The target is the putative N-acetyltransferase YhdJ.

Target sequence: MSEISVIELTEADEFRAAFPVMRQLRTHLDEGTYLELVNEAIEVNGYRMFGLIVDDYLLAVTGFIPMTNLYDGRSIWICDLVTDQQERSKGYGEILLQFVQEWASDNGYEKIALSSGLQRTQSHRFYVEHMDYERASFVFKKDL

Starting binder: RVSLTMDELRALFAAFKEARRRKGGGKPDRADLLEALREAHPGESVEELEALLDKREAFKQNR

Every structure here is a computer model, and every effect on binding is predicted from those models rather than measured.

Round 1: what happens when R10→M replaces a charged side chain in the binder's first helix with a nonpolar one?

Result: Predicted binding is about the same, so the starting design stays. The arginine only grazes the target's K90 and G91, and methionine makes equally faint contact with its I95. Neither seems to contribute much to the interface.

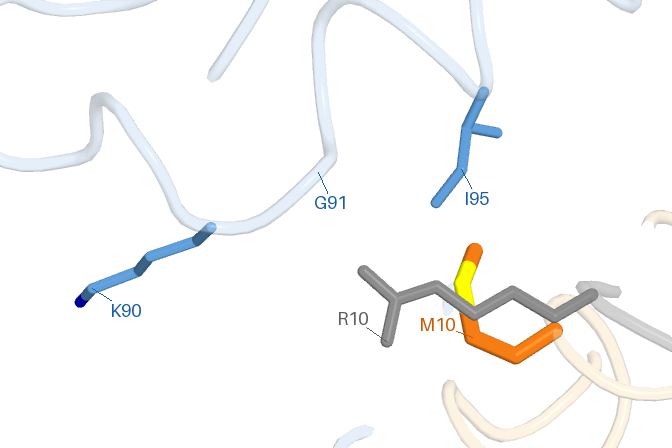
R10→M beside the target's K90, G91 and I95, with the old side chain gray, the new one orange and target residues blue. Each close-up shows one of several predicted models, with close polar atoms joined by dashes; the text goes by what most predictions agree on, which may be fewer bonds.

Round 2: how does the binder's opening loop respond to a larger, aromatic residue, L4→F?

Result: This is a far poorer predicted binder, and L4 stays. The hydrogen bond between its backbone and that of the target's I4 survives. Elsewhere, the binder's S3, F13 and F59 lose their packing against the target's E3, E102 and S5, respectively, which suggests that the ring disturbs the wider fit.

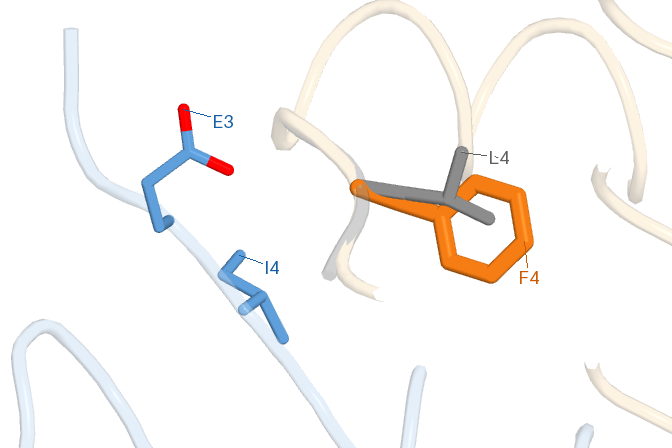
L4→F with the target's E3 and I4.

Round 3: what comes of trimming an arginine in the binder's third helix, R56→A?

Result: The prediction is essentially unchanged, and the edit is not kept. R56 forms a salt bridge with the target's E102, whereas alanine has no lasting contact. That bridge appears dispensable, perhaps because pairing charges costs them favorable interactions with water.

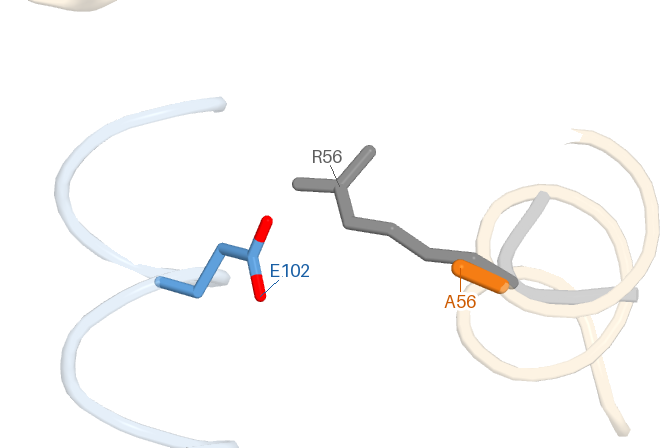
R56→A with the target's E102.

Round 4: what does R1→Q, a neutral side chain at the very start of the binder, do?

Result: It makes a poorer predicted binder and is dropped. R1 hydrogen-bonds to the target's S5 and rests against S5 and I53, both in strands. The shorter glutamine merely brushes the target's S5 and I7. The binder's first helix also loses contact with the target's E102 and D132, so the cost may not be purely local.

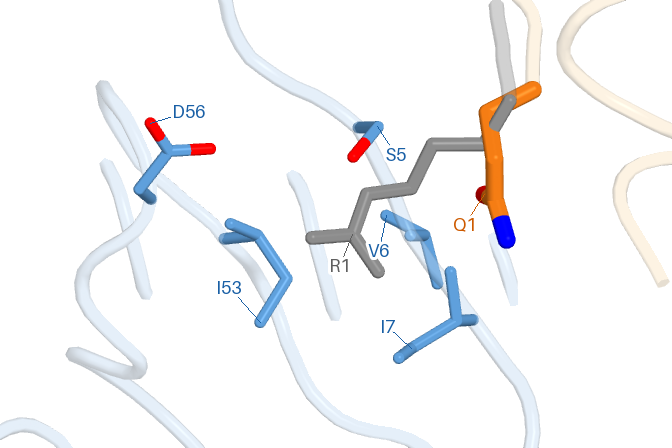
R1→Q with the target's S5, I7 and I53.

Round 5: at the binder's other end, what follows from the hydrophobic edit R63→I?

Result: A far poorer predicted binder follows, so R63 remains. Arginine skims the target's I7, E8, T10 and E14, while isoleucine settles against its aromatic F50, F99 and W103. Meanwhile the binder's N62 loses its hydrogen bond to the backbone of target V6, and binder F13 leaves target E102. The new packing may come at the expense of more useful contacts.

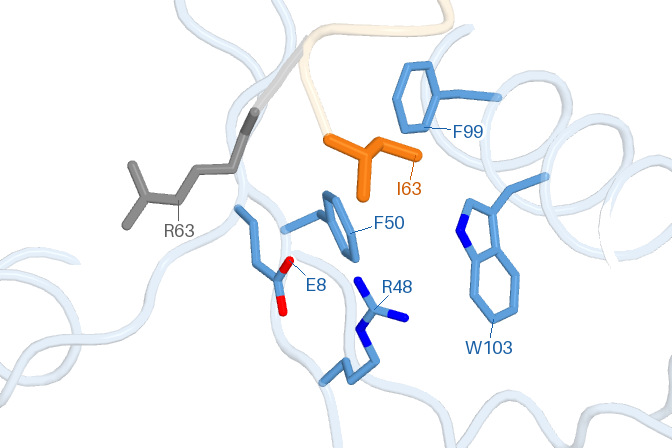
R63→I near the target's F50, F99 and W103, with the old binder laid onto the new pose.

Round 6: how does the design fare with a smaller side chain in its first helix, L9→A?

Result: It is a poorer predicted binder, and leucine is retained. L9 spans the target's I4 and I95, linking a strand to a helix, but alanine reaches only I95. Thinner hydrophobic packing probably contributes, though the binder's F13 and K27 also lose packing against the target's E102 and D106.

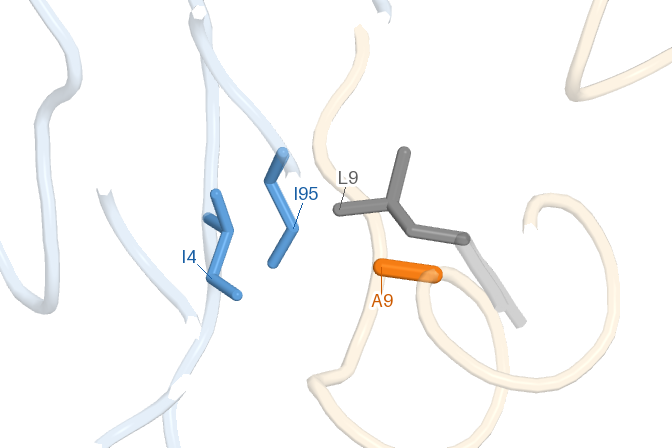
L9→A with the target's I4 and I95.

Round 7: what about exchanging one positive residue for another in the binder's first helix, R20→K?

Result: The lysine version is a better predicted binder and becomes the best design so far. R20 hydrogen-bonds to the target's S105, which K20 only just reaches in this model. These contacts do not explain the gain.

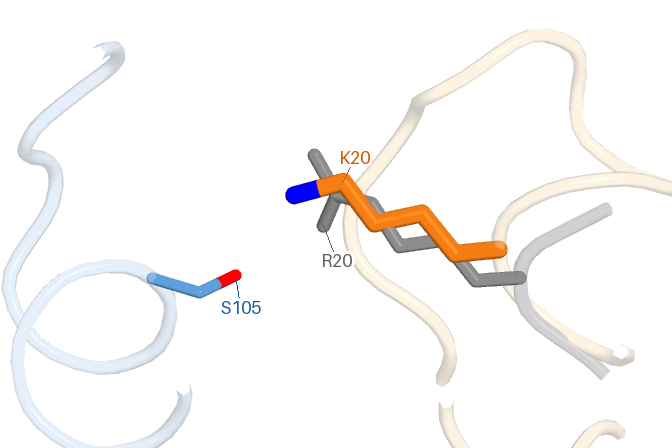
R20→K with the target's S105.

Round 8: what does a polar ring in the binder's opening loop, L4→H, bring?

Result: It gives a better predicted binder, and H4 is carried forward with K20. The backbone hydrogen bond to the target's I4 persists, as it does with leucine and phenylalanine, so it cannot account for their differences. Histidine's smaller, more polar ring may suit this spot better than phenylalanine's, but no new contact demonstrates that.

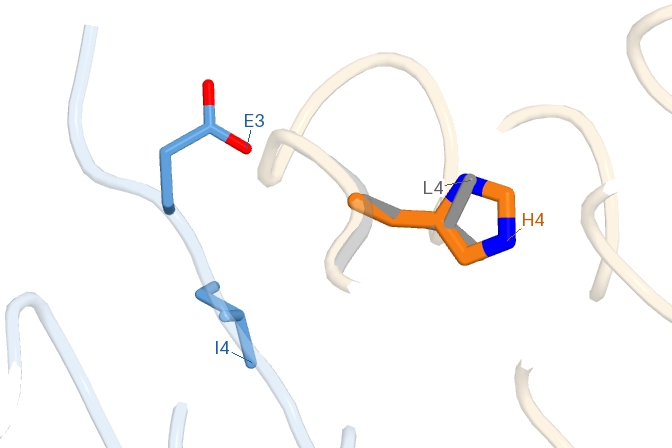
L4→H with the target's E3 and I4.

Round 9: what if the binder's first helix gains bulk through L9→F?

Result: The design becomes a far poorer predicted binder, and the edit is discarded. Phenylalanine lies against the target's I4 and I95 just as leucine does. However, binder F13 trades the target's F99 and E102 for E94, and binder F16 also leaves E102. With alanine unfavorable too, leucine seems to be the size that fills this space without displacing its neighbors.

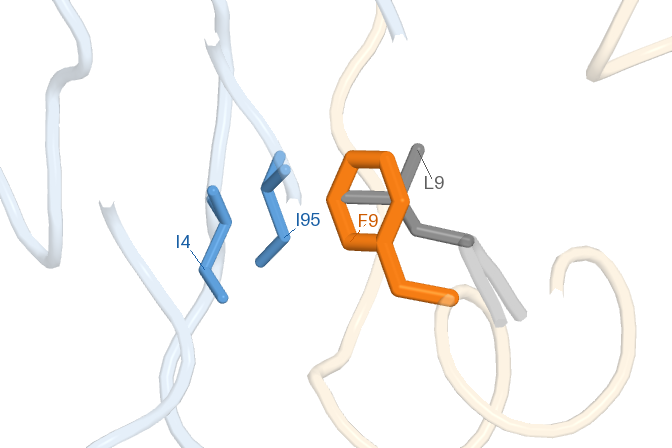
L9→F with the target's I4 and I95.

Round 10: how does a long, charged side chain in the binder's tail, N62→R, affect things?

Result: This variant is a far poorer predicted binder, so N62 stays. The asparagine hydrogen-bonds to the backbone of the target's V6, while arginine finds no stable partner. A short amide probably has the reach and geometry that this strand's backbone requires.

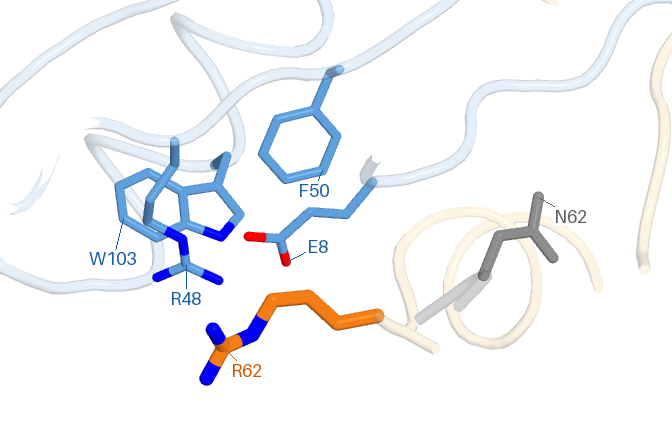
N62→R near the target's E8, R48, F50 and W103, with the old binder laid onto the new pose.

Round 11: with H4 now in the binder, what is the effect of the reversal K20→R?

Result: Restoring arginine yields a poorer predicted binder, and lysine is kept. In the best design so far, K20 does hydrogen-bond to the target's S105, whereas the returning arginine makes no persistent contact. The binder's F13 and K27 lose some packing too. Both comparisons favor lysine, although the S105 bond alone cannot be why, since arginine has it in round 7.

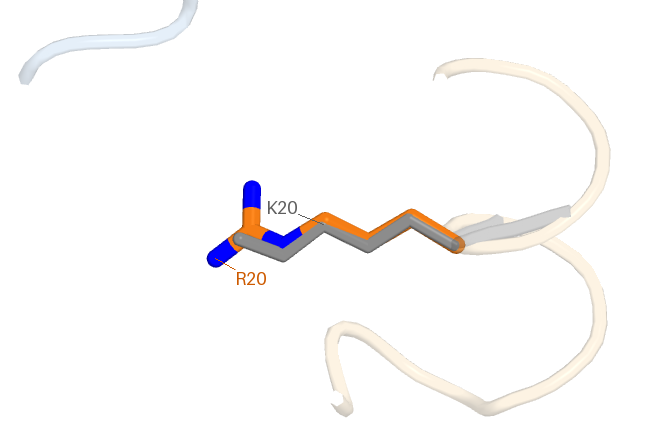
K20→R with the old binder laid onto the new pose and no target residue close enough to draw.

Round 12: what does an extra methyl group in the binder's opening loop, S3→T, change?

Result: The threonine version is a poorer predicted binder and is set aside. Like serine, it hydrogen-bonds to the target's E3 and sits against E3 and I4. Farther away, binder F13 loses touch with target F99. Branching might constrain the loop, but the local contacts offer no explanation.

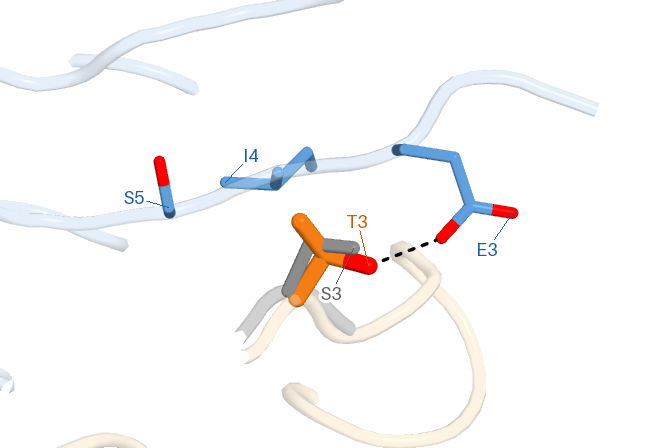
S3→T with the target's E3, I4 and S5.

Round 13: what happens with a compact hydrophobic residue in the binder's tail, N62→V?

Result: It produces a far poorer predicted binder, and asparagine again remains. Valine nestles against the target's V6, F50 and F99, but its side chain cannot hydrogen-bond to the V6 backbone. R63→I, N62→R and N62→V all lose that bond and all fare much worse, suggesting that hydrophobic contact here is no substitute.

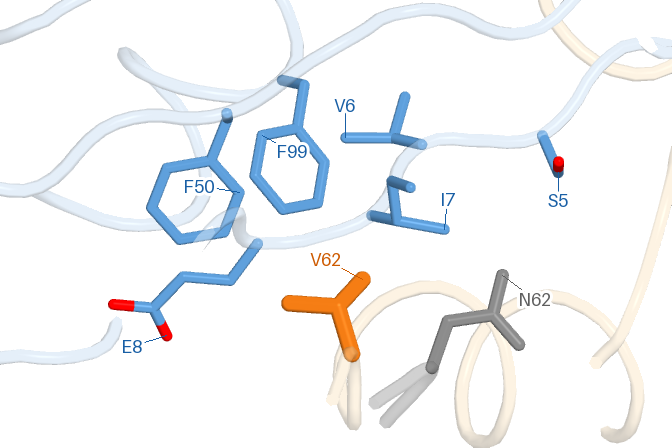
N62→V with the target's V6, F50 and F99.

Round 14: what does shortening a side chain in the binder's second helix, L33→V, do?

Result: The outcome is a poorer predicted binder, so L33 stays. Neither residue has sustained contact with the target, yet binder F13 loses packing against target F99 and E102, as does binder K27 against target D106. The effect is presumably indirect: valine favors helices less than leucine and may alter how the binder's own helices fit together.

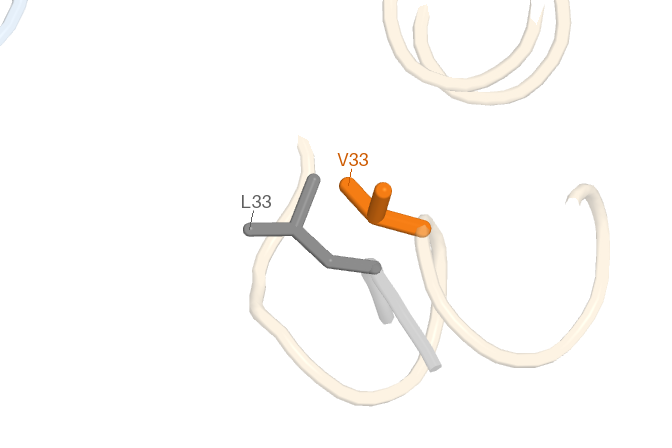
L33→V, with no target residue close enough to draw.

Round 15: how does the binder's opening loop take a large aromatic side chain, S3→Y?

Result: This is a far poorer predicted binder, and serine is retained. Tyrosine leans on the target's E3 and S5 but gives up serine's hydrogen bond to E3 and its contact with I4. A new bond from the backbone of binder V2 to target S5 apparently does not compensate. Together with S3→T, this points to a preference for a small polar residue.

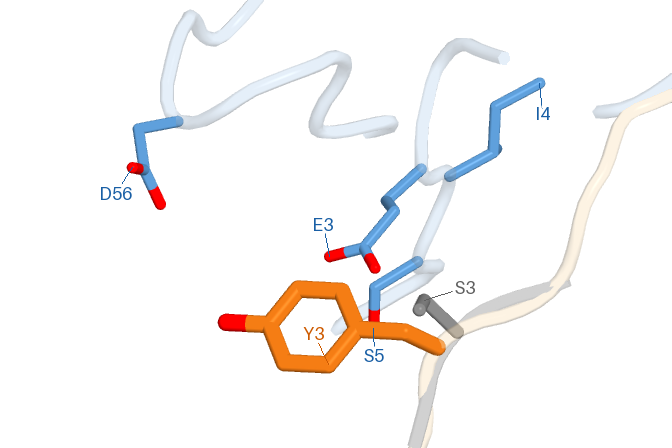
S3→Y with the target's E3, I4 and S5.

Round 16: what follows when F13→D puts an acid in place of a ring in the binder's first helix?

Result: The aspartate design is a far poorer predicted binder and is dropped. F13 lies across the target helix at I95, Q98, F99 and E102. Aspartate hydrogen-bonds to Q98 but sits near the target's E94, which is also negative. Lost packing and repulsion probably both matter, and the binder's F16 and K17 also part from the target's E102 and D132.

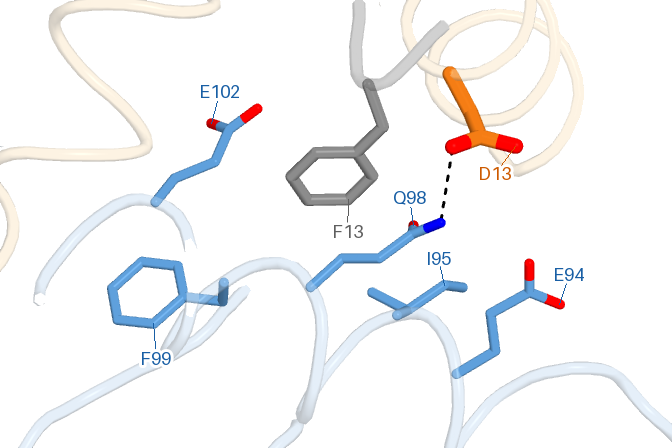
F13→D with the target's E94, I95, Q98, F99 and E102.

Round 17: what does an aromatic residue in the binder's third helix, R56→F, do?

Result: It makes a better predicted binder and is kept. The salt bridge to the target's E102 disappears, and phenylalanine forms no consistent target contact, so the contacts leave the gain unexplained. Since alanine makes little difference in the starting design, simply removing arginine may not be enough. The ring might help the binder's internal packing.

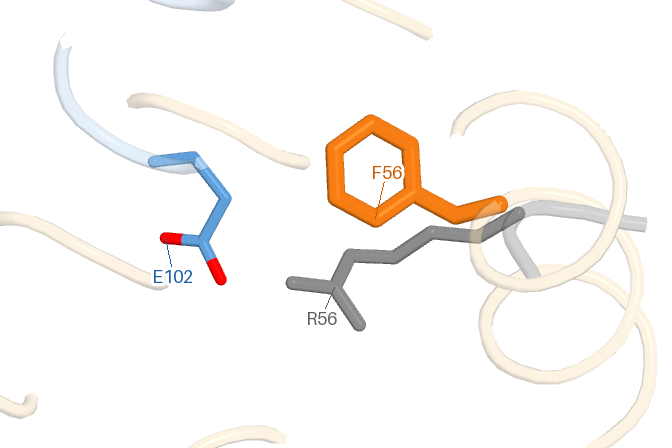
R56→F with the target's E102.

The best design overall carries L4→H, R20→K and R56→F. It is a far better predicted binder than the starting design, and its interface is modelled with confidence.

Final binder: RVSHTMDELRALFAAFKEAKRRKGGGKPDRADLLEALREAHPGESVEELEALLDKFEAFKQNR

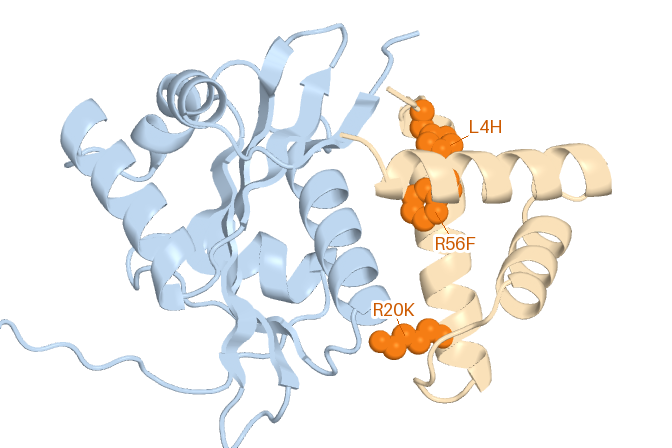
The whole final complex, with the target pale blue, the binder pale orange and the side chains that differ from the start shown as orange spheres.

What, then, does this target want from a binder? The predictions favor a closely fitted hydrophobic face. The binder's M6 and L9 cover the target's I4 and I95, its F13 and F16 lie along the target helix between I95 and E102, and its F59 meets the target's S5, V6 and F99. Leucine is preferred at position 9 over alanine or phenylalanine, and a ring at position 13 over an acid.

Along the target's opening residues, the predictions favor specific polar groups on the binder: arginine at position 1, serine at position 3 for target E3, and asparagine at position 62 for the backbone of target V6. Position 4 pairs with target I4 through its backbone and does best with histidine among the residues tried. The binder's K17 forms a salt bridge with target D132, as do its K27 and K60 with target D106, though no edit tests these directly. Lysine at position 20 and phenylalanine at position 56 are favored for less clear reasons.

The predictions argue against enlarging the binder's S3, placing phenylalanine at position 4 or 9, shortening L33 to valine, bringing an acid to position 13 beside target E94, and trading the hydrogen bond of N62 for hydrophobic contact.